Fitting a nanobody to 2-C-methyl-D-erythritol 4-phosphate cytidylyltransferase

The surface this nanobody covers spans two helices, a strand and a loop, mixing hydrophobic side chains with exposed backbone and a few charges. It belongs to 2-C-methyl-D-erythritol 4-phosphate cytidylyltransferase from the PVC group of bacteria.

Target: MFNGHKVGALLLMGGRGERFCSQVPKQFALLGGKPLYRYALHTFLQTGFFDQIVLVCHPDWMEMVRGEEGVCVVEGGATRQKSSFLGVAAFSPMPDFVLIHDAVRPFVTKEIVERNLHAVIAGGAVDTCIPSADTLVFAPGKEKVQSIPNREDFLRGQTPQTFRLSWLLEAQNKAEQEGICNASDDCHLLLNAGFPVSVVRGSEENIKVTVDFDLVIAEALMQNRQISC

Starting nanobody: QVQLQESGGGLVQPGGSLRLSCAASGFTSSIVNMRWYRQAPGEEREFVAFIMIKDDRTNYADSVKGRFTISRDNGKNTLYLQMNSLKPEDTAVYFCVAFVYFGGLSWGQGTQVTVSS

Here is the predicted structure of the unmutated complex.
Amino acid sequence: MFNGHKVGALLLMGGRGERFCSQVPKQFALLGGKPLYRYALHTFLQTGFFDQIVLVCHPDWMEMVRGEEGVCVVEGGATRQKSSFLGVAAFSPMPDFVLIHDAVRPFVTKEIVERNLHAVIAGGAVDTCIPSADTLVFAPGKEKVQSIPNREDFLRGQTPQTFRLSWLLEAQNKAEQEGICNASDDCHLLLNAGFPVSVVRGSEENIKVTVDFDLVIAEALMQNRQISC
Amino acid sequence: QVQLQESGGGLVQPGGSLRLSCAASGFTSSIVNMRWYRQAPGEEREFVAFIMIKDDRTNYADSVKGRFTISRDNGKNTLYLQMNSLKPEDTAVYFCVAFVYFGGLSWGQGTQVTVSS
């Protein structure tokens, strides 16, 4: 419950997963002795806002999450887009709003969650974004710079992304009917269906752990958060 | 498309039992999960029970836990709701619902259950 609305959280654990300097996918890599996915999960549980939390996990890794308390675990699909749909399908009962988050973003905060939930009630669809600190370059083919756009007109997309459930279902259905099968995020589907998407401020610390170096950064951030909290 | 037809509603005394059935037809291979919802006059539709087709995992509303059982028959594309220890508060129209792969929710027309002395 958030401000009288039923809300669900959907944690996308990733696909089959490329091995990540270890024998397990990156969402299970250890950070401070805990799997990455548990950091976001604990944040969601500690908010007390979510009536339901669904973990979407590749079939090969379901045993790793069996017995996880306070959540419903379901098998994911072949793509992030299918996994998002299958996760939404698992809510029982259906919430009014759903917050979708990547499990490899361990440092989502209650404040980011609150911004998403306030904005989705007002606007129906929300993307978590930050400014780019770096110059953006347009280089089709990746060999020569063709142009340098004004970076002030662009944002870097993160998760969470949060939606009115009826809008998300309509957008997912439209995407399937149009043959869109591997969208990189759910906000793309909402825009394709003609729904407006609002922006809320994310955090530079809300990093996505994708390569081994990102764990070094994550360890440093974890130490800094412990000092600041 | 998926079509849903409920049956088995009726009048029953408090403490009694009923078994609801829901026959699914059409593109039933597209069904991801099935649910029962109910609606009393002048109230919003209320979640009752859920079953996942792939693994038969179930969930229930707190108000019906221990009294109601959702089940299905794979060979007949039929969903069931066994309702035991019925109370006047269970009086409602009961809807069968299918969550369809990239089709969203498909609703049946409902069947009336009345619990009255």

Every structure and binding outcome here is computed, not measured. Numbering runs sequentially along each chain rather than following an antibody scheme. Mutated residues are the binder's, and the residues they touch are the target's. Each variant is built on and compared with the baseline, the best design so far, which only a predicted gain replaces.

Q: What does N33->S + G104->R do? In CDR1, N33 hydrogen-bonds to the target's A89 backbone; G104, in CDR3, makes no lasting contact.

A: The variant is predicted to bind better and becomes the baseline. S33 keeps the bond, and R104 finds no steady partner. The binder's V32 now meets F85 and A89, and its Y37 bonds to the M94 backbone. Smaller serine may allow a closer fit, though either mutation could be responsible.

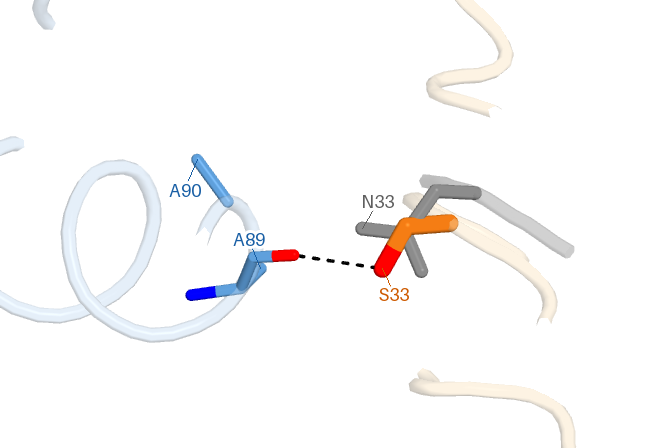
N33->S, with the old side chain gray, the new one orange, and target A89 and A90 blue. Here and below, any dashes link polar atoms that lie close in one sampled model; the description keeps to bonds found in a majority of the models.

Q: How about F50->Y + L105->Y? CDR2's F50 rests against A90 and S92, and CDR3's L105 against M94 and L169.

A: A large predicted loss follows, with no reliable binding position. Burying a hydroxyl or replacing leucine with a ring may strain these contacts.

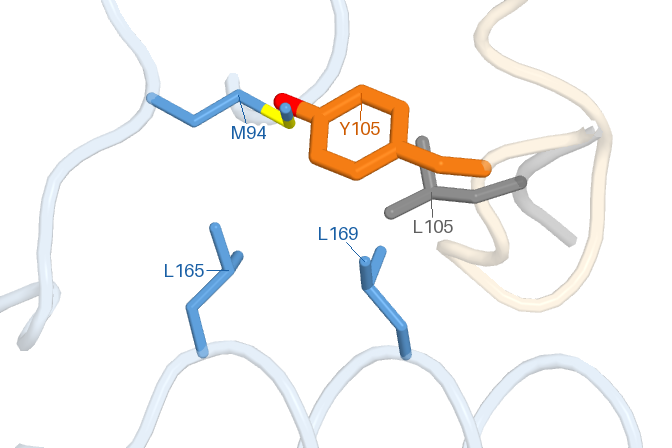
L105->Y, overlaid on the baseline pose, near target M94, L165 and L169.

Q: What comes of S33->R + R57->L? Both hydrogen-bond to target backbone, S33 at A89 and CDR2's R57 at V73.

A: This variant is predicted to bind far worse and cannot be placed with confidence. Arginine may crowd position 33, and leucine's side chain cannot hydrogen-bond.

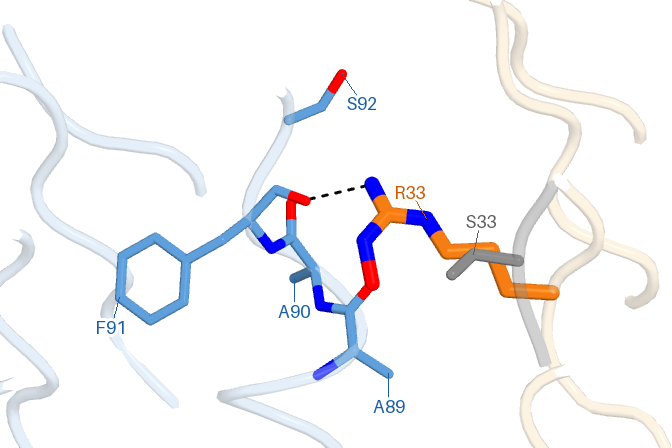
S33->R beside target A89, A90, F91 and S92.

Q: And S33->N + F102->P? S33 bonds to A89, while CDR3's F102 lies against K82, F85 and E176.

A: Predicted binding is about level, so the baseline stays. N33 keeps the bond, P102 meets N173 and E176, and the binder's Y101 gains a hydrogen bond to E176. Contacts lost by the binder's V32, F50 and R57 may offset this.

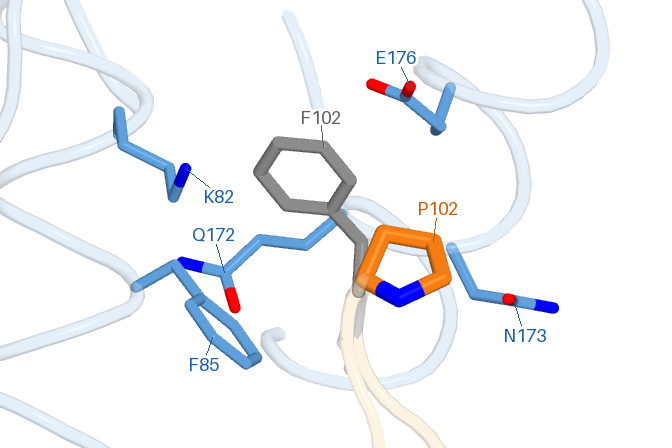
F102->P among target K82, F85, N173 and E176.

Q: What happens with R35->F + K54->Y? CDR1's R35 bonds to the backbone of A89 and F91 and touches M94; CDR2's K54 forms a salt bridge with E75.

A: The predicted loss is large, and no convincing complex emerges. The rings probably cannot replace those polar interactions.

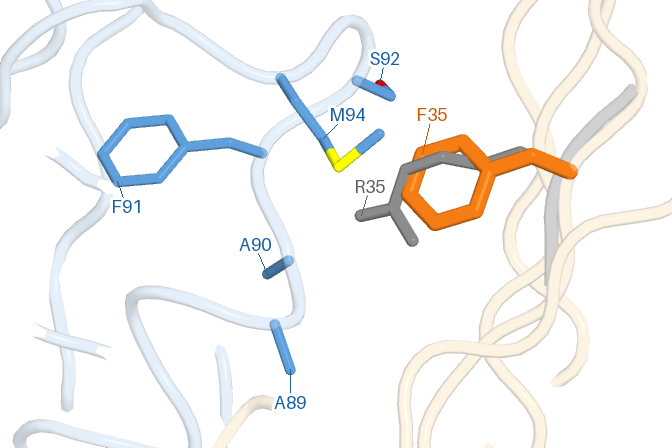
R35->F, overlaid on the baseline pose, near target A89, F91 and M94.

Q: How does S33->M + G103->L fare? S33 holds the A89 backbone, and CDR3's G103 grazes F85, L169, E170, Q172 and N173.

A: It is predicted to bind far worse, with its placement uncertain. Both mutations add bulk where room may be scarce.

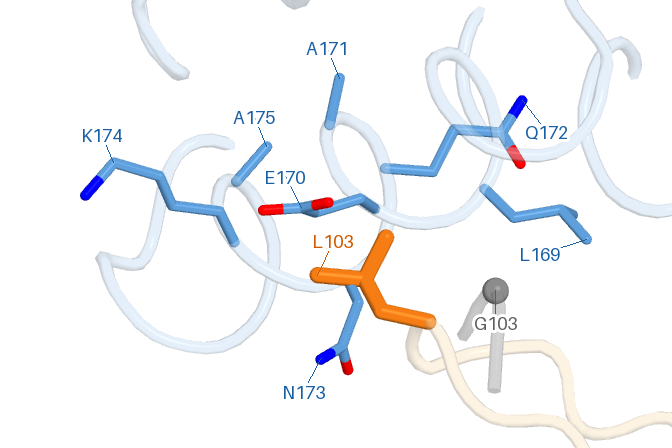
G103->L, overlaid on the baseline pose, along target L169 through A175.

Q: What about S33->T + G103->R, replacing that same bonded serine and lightly touching glycine?

A: The result is a predicted loss. T33 keeps the A89 bond, and R103 only brushes F85 and N173. The binder's M52 reaches V74, but its V32 leaves F85 and its R35 leaves M94, suggesting that added bulk shifts the fit.

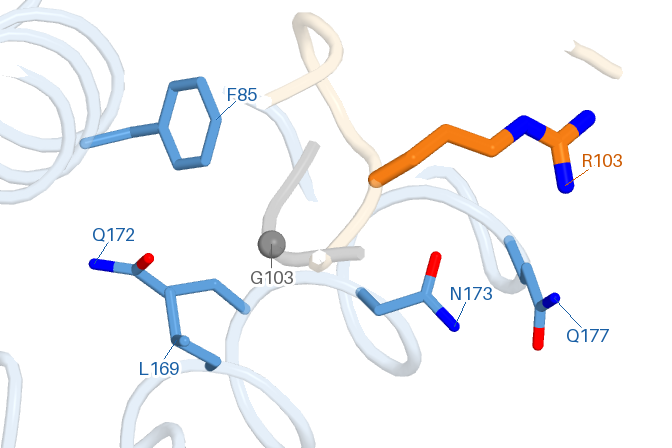
G103->R near target F85, L169 and N173.

Q: Where does F99->V + F102->Y lead? CDR3's F99 covers F85, V88, A89, M94 and L169; F102 touches K82, F85 and E176.

A: The pair is predicted to bind worse. V99 retains only F85 and A89, while Y102 loses F85 but gains a backbone hydrogen bond with N173. Reduced hydrophobic contact may contribute, but neither mutation is tested alone.

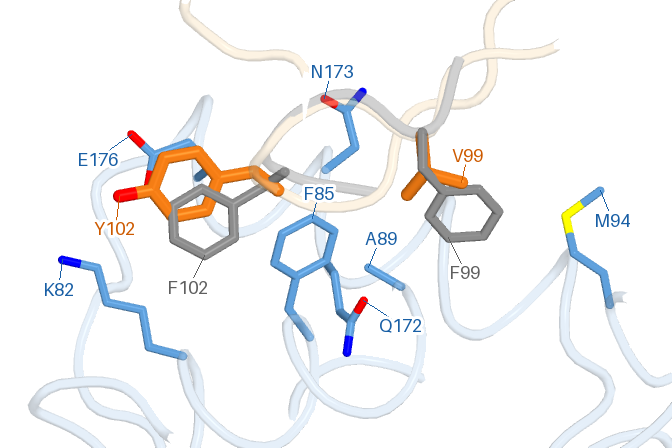
F99->V + F102->Y with target K82, F85, A89, N173 and E176.

Q: What does M52->F + F99->L change? CDR2's M52 touches A90, and F99 covers the hydrophobic patch around the target's F85.

A: It brings a predicted gain, and both mutations carry forward. F52 spans A89 and A90, while L99 keeps F85, A89 and L169. The ring may cover the small alanines better, or leucine may fit its patch more comfortably.

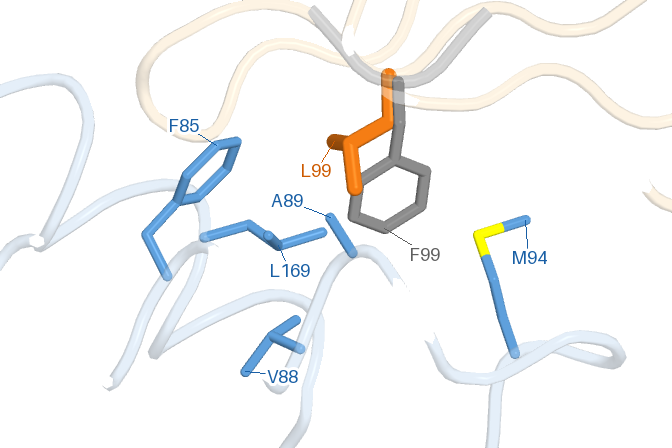
F99->L facing target F85, V88, A89, M94 and L169.

Q: How about R57->K + L99->N? R57 lies on C72 and bonds to the V73 backbone; L99 contacts F85, A89 and L169.

A: The prediction hardly moves, and the baseline stands. K57 only skims C72 and V73, and N99 keeps just A89. The contacts do not explain why so little is lost.

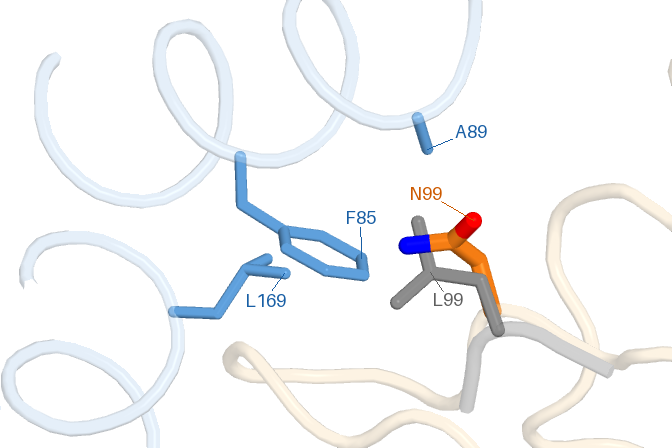
L99->N near target F85, A89 and L169.

Q: What follows from F102->P + G103->P? F102 leans on K82, F85 and E176, while G103 lightly touches F85, L169, E170 and N173.

A: This variant is predicted to bind better and takes over as the baseline. P102 touches E176; P103 nestles against F85, L169, Q172 and N173, its backbone bonding to N173. The binder's Y101 leaves L86 and hydrogen-bonds to E176. Proline restricts backbone motion, so the pair may hold CDR3 in a suitable shape.

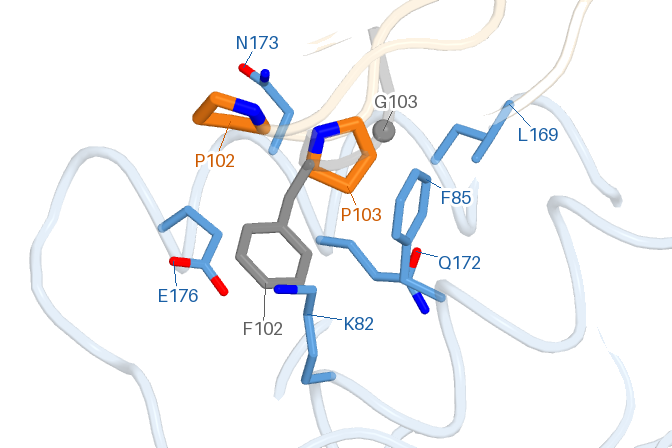
F102->P + G103->P with target F85, L169, Q172, N173 and E176.

Q: And Y101->R + P103->V? CDR3's Y101 touches K82 and F85 and bonds to E176; P103 sits against both target helices.

A: Predicted binding falls steeply, leaving no dependable arrangement. Arginine may be repelled by the target's K82, and valine lacks proline's backbone constraint.

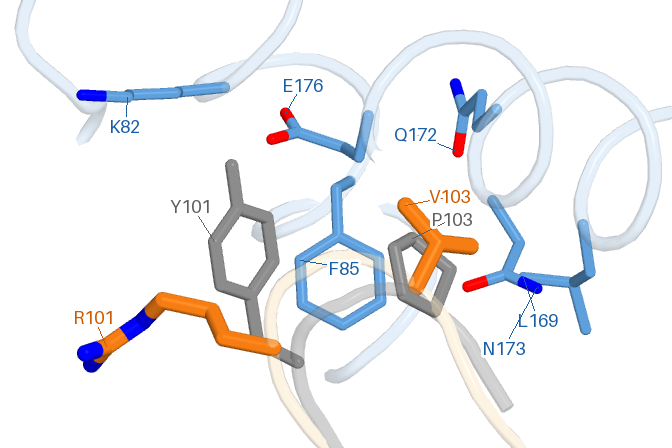
Y101->R + P103->V near target K82, F85, N173 and E176.

Q: What does F52->L + L99->K do? F52 now covers V74, A89 and A90, and L99 meets F85, A89 and L169.

A: There is a large predicted loss and no trustworthy pose. Burying lysine's charge is plausibly costlier than burying neutral asparagine, and losing the ring at 52 may add to it.

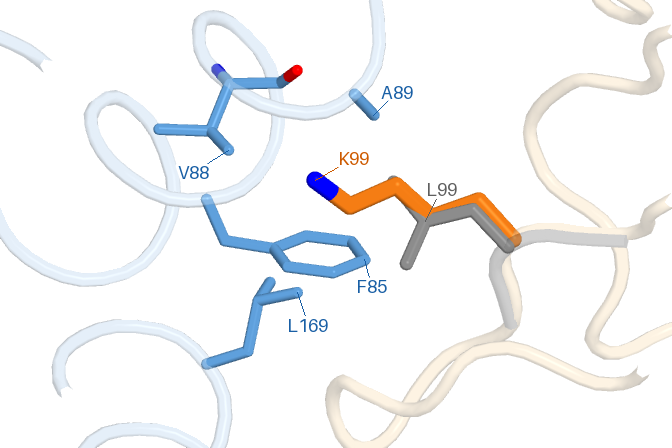
L99->K among target F85, V88, A89 and L169.

Q: How does V97->I + Y101->D fare? CDR3's V97 grazes M94, while Y101 contacts K82, F85 and E176.

A: Predicted binding is essentially unchanged, so neither mutation is kept. I97 still grazes M94. D101 keeps F85 and forms a salt bridge with K82, perhaps offset by repulsion from E176, which the binder's P102 no longer touches.

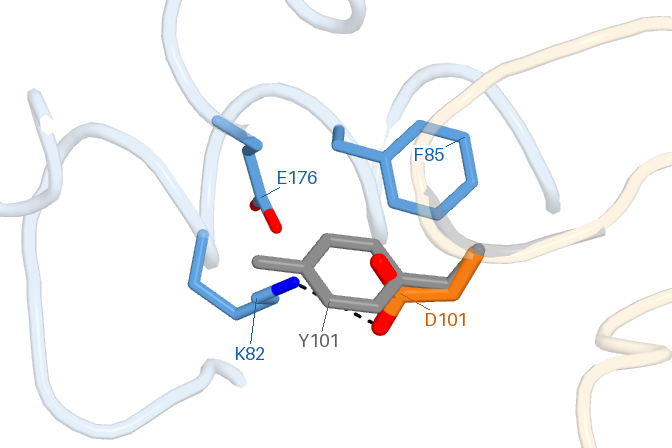
Y101->D with target K82, F85 and E176.

Q: What comes of R35->L + F52->H? R35 bonds to the backbone of A89, F91 and S92 and rests on M94; F52 covers V74, A89 and A90.

A: The variant is predicted to bind worse. L35 merely brushes F91 and M94, as H52 does A89, and the binder's R57 and P103 lose their hydrogen bonds. Giving up backbone bonds and packing together probably loosens the wider interface.

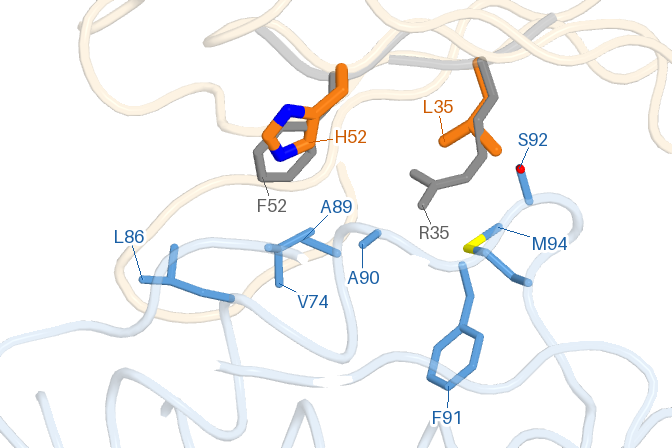
R35->L + F52->H near target V74, A89, A90, F91, S92 and M94.

The best design overall carries N33->S + M52->F + F99->L + F102->P + G103->P + G104->R. It is predicted to bind far better than the start, with a confidently modelled interface.

Final nanobody: QVQLQESGGGLVQPGGSLRLSCAASGFTSSIVSMRWYRQAPGEEREFVAFIFIKDDRTNYADSVKGRFTISRDNGKNTLYLQMNSLKPEDTAVYFCVALVYPPRLSWGQGTQVTVSS

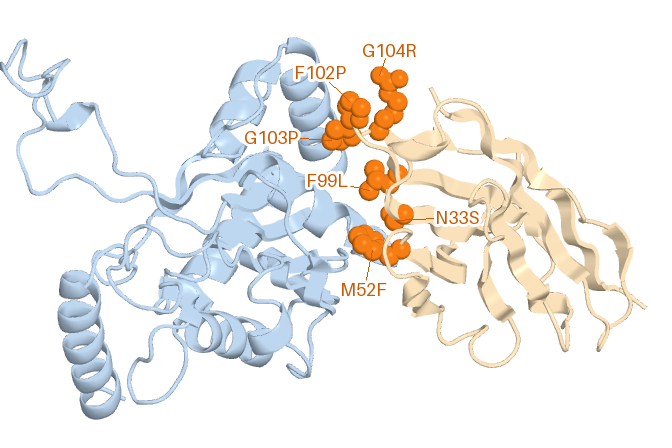
The final complex, with the target pale blue, the binder pale orange and side chains that differ from the start as orange spheres.

So what does this target want? Since the mutations come in pairs, individual preferences are inferences. Along the target's exposed backbone from A89 to M94, the predictions favor hydrogen-bonding binder side chains: a small one at 33, arginine at 35 and tyrosine at 37. Binder aromatics at 47, 50 and 52 cover the same stretch, while the binder's K54 pairs with the target's E75.

Against the target's helices, they favor leucine at 99, although asparagine is tolerated, tyrosine or aspartate at 101, and prolines at 102 and 103, with the binder's L105 and W107 covering the target's M94. They argue against long side chains at 33 or 103, a buried charge at 99, hydrophobic replacements at 35, and tyrosines at 50 and 105 together.